Designing an antibody against a TOBE domain protein

The target is a TOBE domain-containing protein from Carnobacteriaceae, and the sequence used here may cover just one domain of it. The site lies mostly on beta strands and partly on loops, with a mixture of hydrophobic and charged side chains.

Target sequence: QEVYDYPANTFVGGFIGSPAMNFFDVTLDGRHITNGNGLTIEIPEGKLKTLREKGYGDNSKLTFGIRPEDIHSESIALSTYPGSIVNAKVVVSELLGAETMLYSQVGDFEFIARVDARDYHRPGEEIQLAFNMSKSHFFDPETTEVIR

The binder is an antibody Fv, a pair of heavy-chain and light-chain variable domains, which starts as: VH: DVQLQESGPSLVKPSQTLSLTCSVTGDSRNSLFWSWIRKFPGNRLEYMGYVFGRDGVKYNPSLKSRISITRDTSKNQYYLDLNSVTTEDTATYYCANTLRGYWGQGTLVTVSA VL: DIVLTQSPATLSVTPGNSVSLSCRASQSISEALHWYQQKSHESPRLLIKYATTLQSGIPSRFSGSGSGTDFTLSINSVETEDFGMYFCQQNYDGPWTFGGGTKLEIK

Here is the predicted structure of the unmutated complex.
Amino acid sequence: QEVYDYPANTFVGGFIGSPAMNFFDVTLDGRHITNGNGLTIEIPEGKLKTLREKGYGDNSKLTFGIRPEDIHSESIALSTYPGSIVNAKVVVSELLGAETMLYSQVGDFEFIARVDARDYHRPGEEIQLAFNMSKSHFFDPETTEVIR
Amino acid sequence: DVQLQESGPSLVKPSQTLSLTCSVTGDSRNSLFWSWIRKFPGNRLEYMGYVFGRDGVKYNPSLKSRISITRDTSKNQYYLDLNSVTTEDTATYYCANTLRGYWGQGTLVTVSA
Amino acid sequence: DIVLTQSPATLSVTPGNSVSLSCRASQSISEALHWYQQKSHESPRLLIKYATTLQSGIPSRFSGSGSGTDFTLSINSVETEDFGMYFCQQNYDGPWTFGGGTKLEIK
Repeated sequence: QEVYDYPANTFVGGFIGSPAMNFFDVTLDGRHITNGNGLTIEIPEGKLKTLREKGYGDNSKLTFGIRPEDIHSESIALSTYPGSIVNAKVVVSELLGAETMLYSQVGDFEFIARVDARDYHRPGEEIQLAFNMSKSHFFDPETTEVIR
Repeated sequence: DVQLQESGPSLVKPSQTLSLTCSVTGDSRNSLFWSWIRKFPGNRLEYMGYVFGRDGVKYNPSLKSRISITRDTSKNQYYLDLNSVTTEDTATYYCANTLRGYWGQGTLVTVSA
Repeated sequence: DIVLTQSPATLSVTPGNSVSLSCRASQSISEALHWYQQKSHESPRLLIKYATTLQSGIPSRFSGSGSGTDFTLSINSVETEDFGMYFCQQNYDGPWTFGGGTKLEIK
């Protein structure tokens, strides 16, 4: 559980869990991370402070990680996390029992969201996804080590 | 750049198992979607199946009793096994990430006695 | 299975002219329709994804339109490098399927 919630590096984050953690190559810009291609997400104040204390400032490149279960499509999540809404296209939608796996794209980046079966969306559909940034992880892109 | 390369036998006898390996190189660390497609003589394409995420797999129902697609993510390799082949399985086999538009060069497999 | 019917089977065109290729689905597939080009002895090349989105690196003379059951690939001012096979492919529902193809050849 501790390794699951607090991975030390991108290898552990990518290895532990089913499905594996999503990773995005992003740039820090003020209070946001962006990939320059449709992904712009507000960073929680505490995580931003940590990034700055560790020497990551504007235009720093980061690896952003978030697990599929921490990405949501339901309306209450959209209202809960308004600064971390991503407009994505659903590419693969697979119903697996009580859950649906939404394989989605934002620009050239692909990621997986694990949502409730009732939040099924069809391939080709454009949807809004809320990222729970309290569960976000940031890694140095060269060393792969977590920044915390 | 992501590169895909199919490897395996070019000739398989009827009733045997066709086994192919897809080796992925380059920066593909977040690509969890990989598929096998084959092209028959006469330019007909068939989507055989795909894997997604760590545990997801989907097969074309026409092949479901004969096909297995597996993966070894530590090696970045993806495997196709097709059991009980006949001459009708003669085709060029491709591994691909069709969502990103990445394709291997293809490997011709002939099923013949 | 969702059947994709491409027409015409063969299309002859003089370079410089424009053409449209048709793909019709046996049921609505929303926008989950993709277009590929395949030249002899080459792997398929993704041109258009999700009916209308041009793949990075593909010339702007290619465009796609349609939704539901009727889809069109348009090529403005065909160039000699455009001759070959064109396939549509759907990923709306399993099994994912390809159309039978349209051969684009010089007139």

All structures here are models, and all effects on binding are predictions from scoring them, not measurements. Each variant is compared with the baseline, the best design up to that point. Residues are numbered sequentially along each chain, without an antibody numbering scheme.

The first variant puts valine in place of heavy-chain Leu32, in CDR-H1, and glutamate in place of light-chain Lys49, in the framework. The result is a predicted loss. Leu32 rests against target Ile112, while Lys49 has no consistent partner. A shorter valine might reach Ile112 less well, but the variant cannot be placed reliably on the target, so the cause stays uncertain.

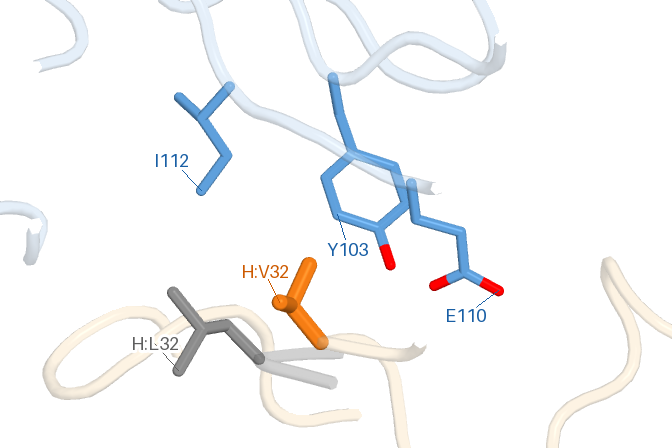
Valine (new, orange) in place of heavy-chain Leu32 (old, gray), with target Tyr103, Glu110 and Ile112 (blue). Each close-up shows one of several predicted models, with close polar atoms joined by dashes; the text follows the consensus of the predictions, so the two can differ.

In CDR-H2, valine in place of heavy-chain Tyr50 and threonine in place of heavy-chain Gly53 together give a predicted gain. Position 50 gives up only a faint touch on target Val92, while Thr53 supplies a side chain that meets target Tyr103. Elsewhere, CDR-H1 gains contacts with target Phe23, Thr63 and Phe109, although contacts with target Ser18 and a salt bridge to target Glu110 go. Added packing against aromatic rings may outweigh those losses, but neither substitution can be credited alone. Both enter the baseline.

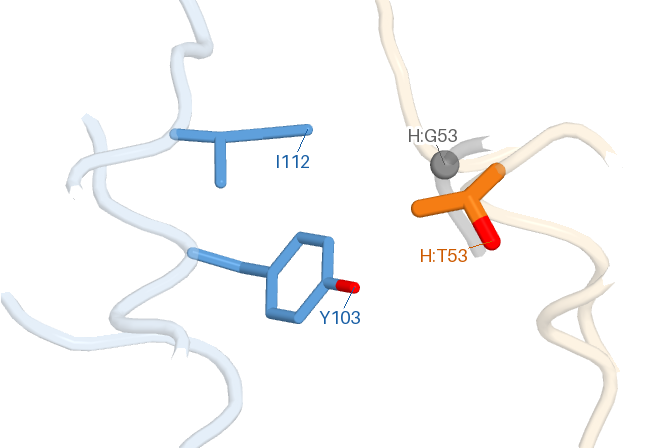
Threonine in place of heavy-chain Gly53, with target Tyr103 and Ile112.

Next come tyrosine in place of heavy-chain Asn30, in CDR-H1, and valine in place of light-chain Tyr92, in CDR-L3. The pair underperforms in silico. Tyr30 adds packing against target Phe23, Phe24 and Asp25, plus a hydrogen bond to Asp25. Val92, however, only grazes target Arg122, which the old tyrosine both leans on and hydrogen-bonds. That loss may outweigh the additions.

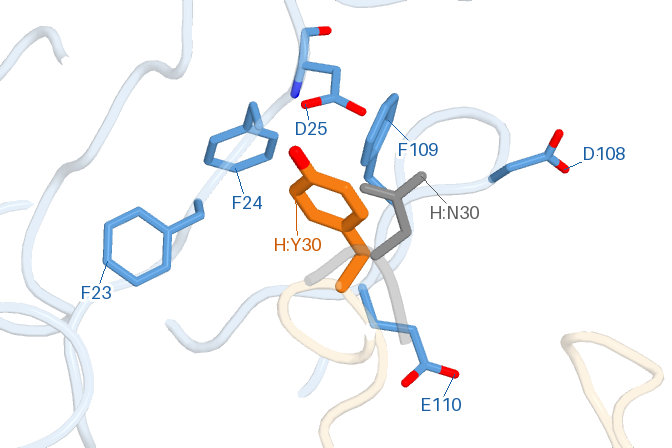
Tyrosine in place of heavy-chain Asn30, with target Phe23, Phe24, Asp25 and Phe109.

With glutamine in place of heavy-chain Phe33 (CDR-H1) and arginine in place of heavy-chain Phe52 (CDR-H2), the design is inferior by the score. Phe33 lies against target Val91, Val92, Tyr103 and Glu110, whereas glutamine offers just a hydrogen bond to Glu110. Arg52 forms a salt bridge with target Glu94, but the new polar contacts seem a poor trade for a ring covering hydrophobic surface.

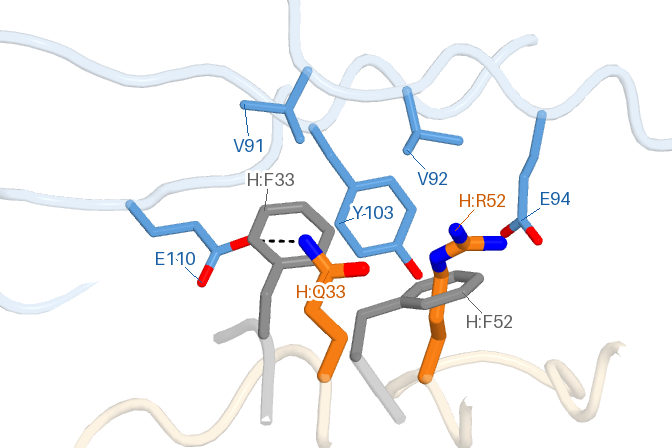
Glutamine and arginine in place of heavy-chain Phe33 and Phe52, with target Val91, Val92, Glu94, Tyr103 and Glu110.

Isoleucine in place of heavy-chain Thr53 and tyrosine in place of heavy-chain Lys58, both in CDR-H2, bring a large predicted loss. In the baseline, Thr53 touches target Tyr103 and Lys58 pairs with target Glu94. Crowding at position 53 or removal of the positive charge could be responsible, but the model yields no trustworthy arrangement to inspect.

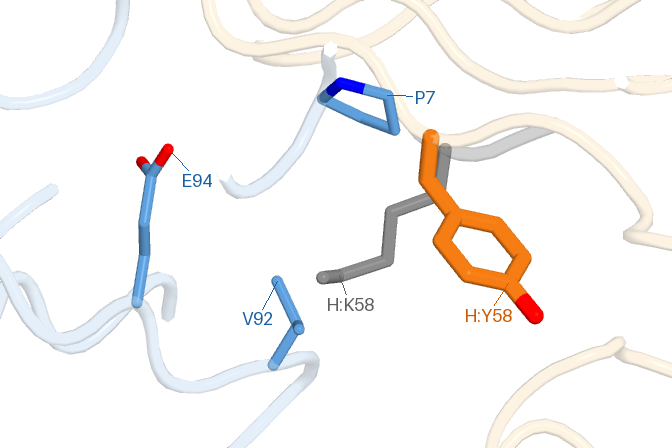
Tyrosine in place of heavy-chain Lys58, with target Pro7, Val92 and Glu94.

A single CDR-L1 substitution, asparagine in place of light-chain Ala32, is predicted to be beneficial. Alanine only brushes target Pro123 and Gly124, while the longer asparagine hydrogen-bonds to the Pro123 backbone. Its amide is a natural donor for a backbone carbonyl, which plausibly explains the gain even though light-chain Glu31 loses its salt bridge to target Lys89. Asn32 is carried forward.

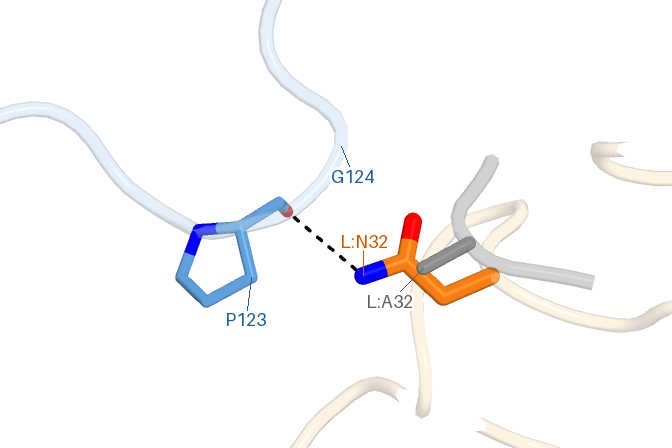
Asparagine in place of light-chain Ala32, with target Pro123 and Gly124.

In CDR-H3, isoleucine in place of heavy-chain Leu99 and phenylalanine in place of heavy-chain Arg100 make the design far less likely to bind, by the model. Isoleucine still meets target Val91. Phenylalanine lies along target Asp108, Phe109 and Glu110, but cannot reproduce arginine's hydrogen bond to the Asp108 backbone. An uncharged ring probably suits this acidic patch poorly, although isoleucine's different branching may also contribute.

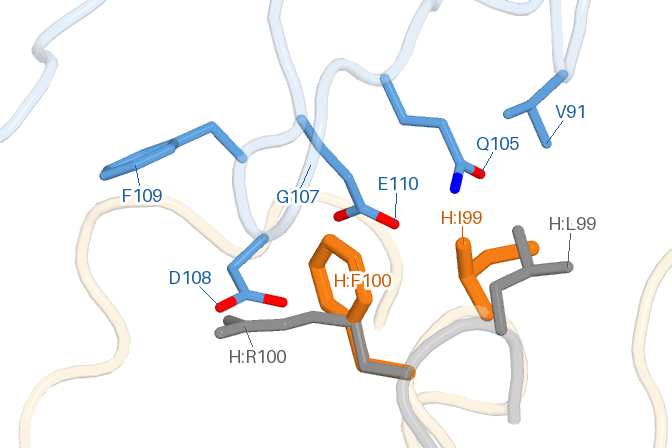
Isoleucine and phenylalanine in place of heavy-chain Leu99 and Arg100, with target Val91, Asp108, Phe109 and Glu110.

Back in CDR-H2, a variant with tyrosine in place of heavy-chain Phe52 and serine in place of heavy-chain Thr53 outperforms the baseline in silico. Tyr52 keeps the ring's contacts with target Val92, Glu94 and Tyr103 and adds a hydrogen bond to Glu94. The smaller Ser53 still reaches Tyr103. Gaining a bond without giving up packing is the likely benefit, though the two substitutions are not tested apart. Both join the baseline.

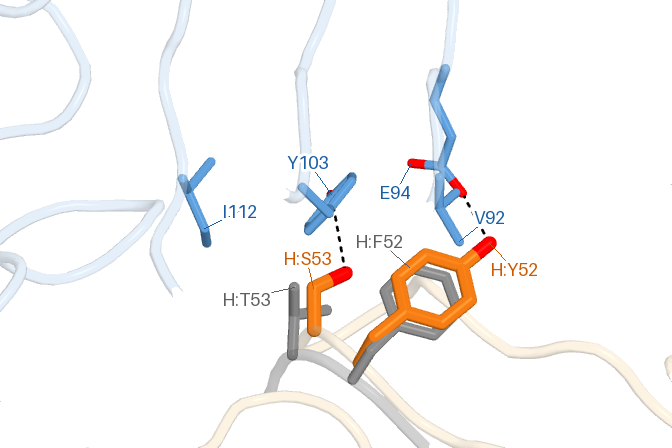
Tyrosine and serine in place of heavy-chain Phe52 and Thr53, with target Val92, Glu94 and Tyr103.

Aspartate in place of light-chain Ser30, in CDR-L1, is predicted to be neutral. Serine has no lasting contact, whereas aspartate forms a salt bridge with target Arg122, and light-chain Asn32 gains a bond to the backbone of target Gly124. Surface charge pairs often do little more than repay the cost of shedding water, which may apply here. The baseline keeps serine.

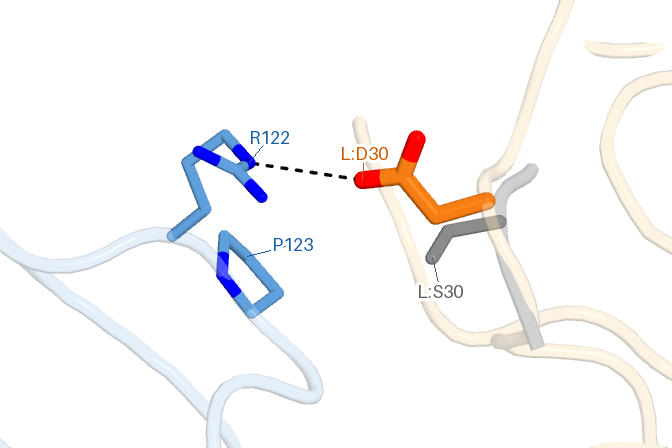
Aspartate in place of light-chain Ser30, with target Arg122 and Pro123.

With isoleucine in place of light-chain Asn91, in CDR-L3, the design is inferior by the score. Both side chains merely skim target Val91. Target Gln105 loses its contact with heavy-chain Leu99 and gains a hydrogen bond from light-chain Tyr50. These small shifts do not clearly explain the result.

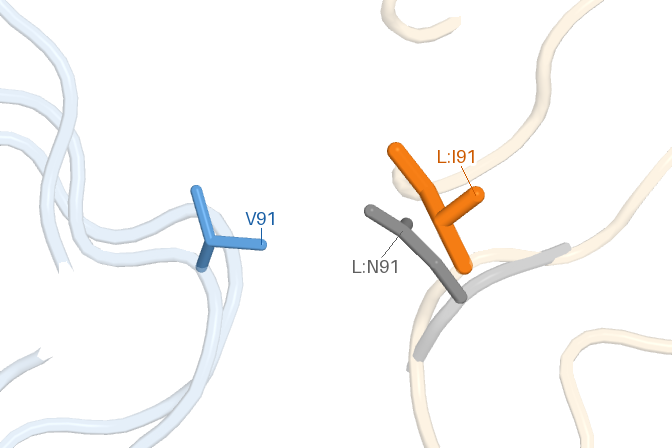
Isoleucine in place of light-chain Asn91, with target Val91.

Histidine in place of heavy-chain Asn30, in CDR-H1, leaves the prediction about the same. Like asparagine, it hydrogen-bonds to target Asp25 and touches target Phe109. A bond to the backbone of target Phe23 appears as one to the backbone of target Glu110 disappears, apparently an even exchange. Asn30 stays.

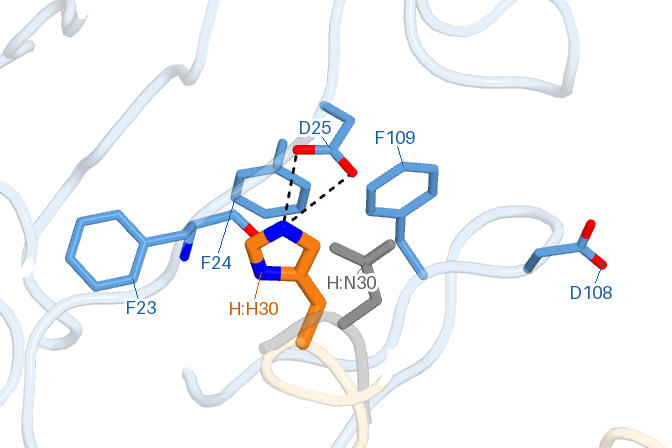
Histidine in place of heavy-chain Asn30, with target Phe23, Asp25 and Phe109.

Leucine in place of heavy-chain Phe33 (CDR-H1), combined with isoleucine in place of light-chain Asn32 (CDR-L1), is predicted to be strongly deleterious. Leucine holds on to target Val91 and Glu110 but misses Val92 and Tyr103. Isoleucine sits against target Gly124, with no bond to the Pro123 backbone. Heavy-chain Tyr52 also loses its bond to target Glu94, and light-chain Trp96 its contact with Val91, suggesting that the pair unsettles neighboring loops too.

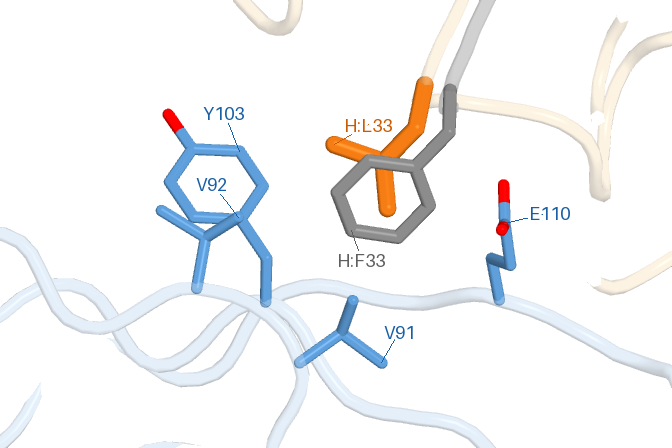
Leucine in place of heavy-chain Phe33, with target Val91, Val92, Tyr103 and Glu110.

In the same two loops, isoleucine in place of heavy-chain Leu32 and leucine in place of light-chain Asn32 come out about level by the score. Isoleucine preserves the contacts with target Glu110, Phe111 and Ile112. The light-chain leucine trades a hydrogen bond for packing against target Pro123 and Gly124, and heavy-chain Arg100 gains a salt bridge to target Asp108. The lost bond therefore seems replaceable, but neither substitution is adopted.

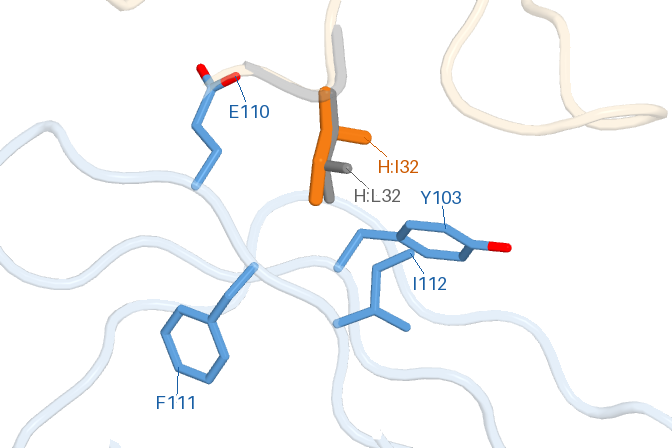
Isoleucine in place of heavy-chain Leu32, with target Glu110, Phe111 and Ile112.

In CDR-L2, leucine in place of light-chain Tyr50 gives a predicted loss. Either residue lies against target Lys89, but with leucine, light-chain Asn32 loses its bond to target Pro123 and heavy-chain Leu99 leaves target Gln105. The previous variant tolerates both losses, so they are an incomplete explanation. A flat ring may simply support the long lysine side chain better.

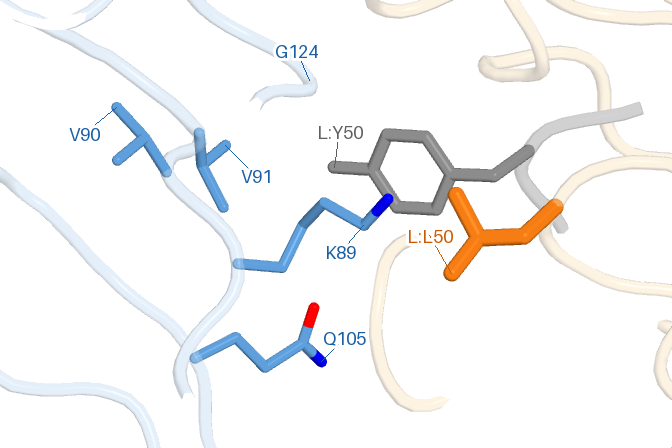
Leucine in place of light-chain Tyr50, with target Lys89, Gln105 and Gly124.

Another variant has tyrosine in place of heavy-chain Leu32 (CDR-H1) and serine in place of light-chain Asn91 (CDR-L3). It is less likely to bind, by the model. Tyrosine keeps target Glu110 and Phe111 but loses Ile112, while serine remains as marginal a contact as asparagine. Heavy-chain Leu99 also comes away from target Val91 and Gln105. The bulky ring may fit poorly, though the serine could share responsibility.

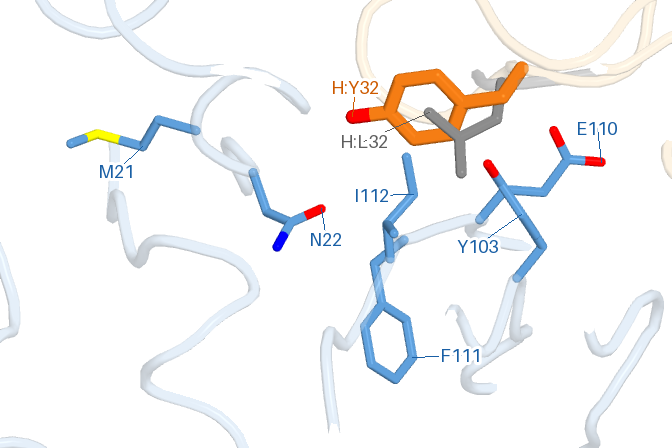
Tyrosine in place of heavy-chain Leu32, with target Glu110, Phe111 and Ile112.

Proline in place of heavy-chain Ser31 (CDR-H1) and phenylalanine in place of light-chain Tyr50 (CDR-L2) together underperform in silico. Their own contacts hardly change: position 31 grazes target Glu110, and the ring stays on target Lys89. Heavy-chain Asn30, however, loses target Phe109 and its backbone bond to Glu110. Proline's rigidity may reshape the loop, or the missing tyrosine hydroxyl may matter.

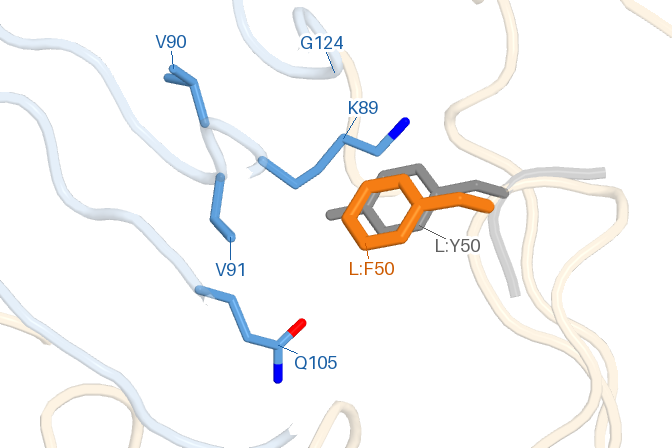
Phenylalanine in place of light-chain Tyr50, with target Lys89, Gln105 and Gly124.

The best design overall has valine in place of heavy-chain Tyr50, tyrosine in place of heavy-chain Phe52, serine in place of heavy-chain Gly53 and asparagine in place of light-chain Ala32. It is far superior to the start by the score, and its interface is predicted with confidence.

Final sequence: VH: DVQLQESGPSLVKPSQTLSLTCSVTGDSRNSLFWSWIRKFPGNRLEYMGVVYSRDGVKYNPSLKSRISITRDTSKNQYYLDLNSVTTEDTATYYCANTLRGYWGQGTLVTVSA VL: DIVLTQSPATLSVTPGNSVSLSCRASQSISENLHWYQQKSHESPRLLIKYATTLQSGIPSRFSGSGSGTDFTLSINSVETEDFGMYFCQQNYDGPWTFGGGTKLEIK

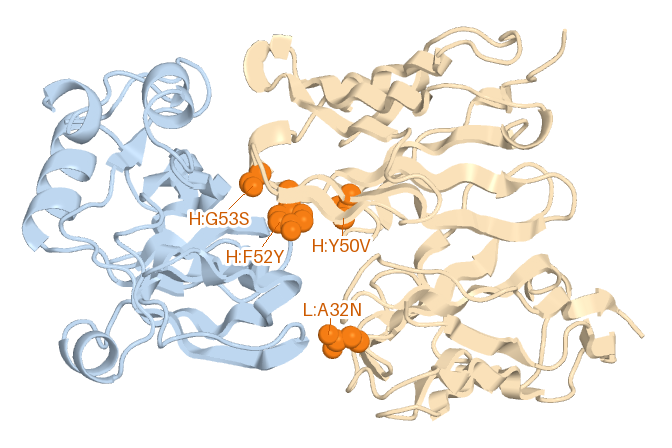
The final complex, with the target pale blue, the binder pale orange and the side chains that differ from the start as orange spheres.

The predictions favor a binder that covers target Val91, Val92 and Tyr103 with aromatic rings. That means phenylalanine at heavy-chain 33 and tyrosine at heavy-chain 52, whose hydroxyl can also reach target Glu94, with a small serine or threonine at heavy-chain 53. Heavy-chain Leu99 and light-chain Trp96 complete the packing around Val91.

Along target Asp108 to Ile112, the models favor backbone hydrogen bonds from CDR-H1, leucine or isoleucine at heavy-chain 32, and arginine at heavy-chain 100 facing the acidic residues. Asparagine or histidine at heavy-chain 30 suits target Asp25. The light chain does best with Tyr50 against target Lys89 and a residue at position 32 that reaches target Pro123, either asparagine or possibly leucine.

The predictions argue against removing those aromatic rings, replacing light-chain Asn91 or Tyr92, and introducing heavy-chain Pro31, Tyr32, Ile53 or Phe100, though most of that evidence comes from paired substitutions. A new salt bridge alone is no assurance of a predicted gain, and added polar contacts look most useful when the hydrophobic packing stays intact.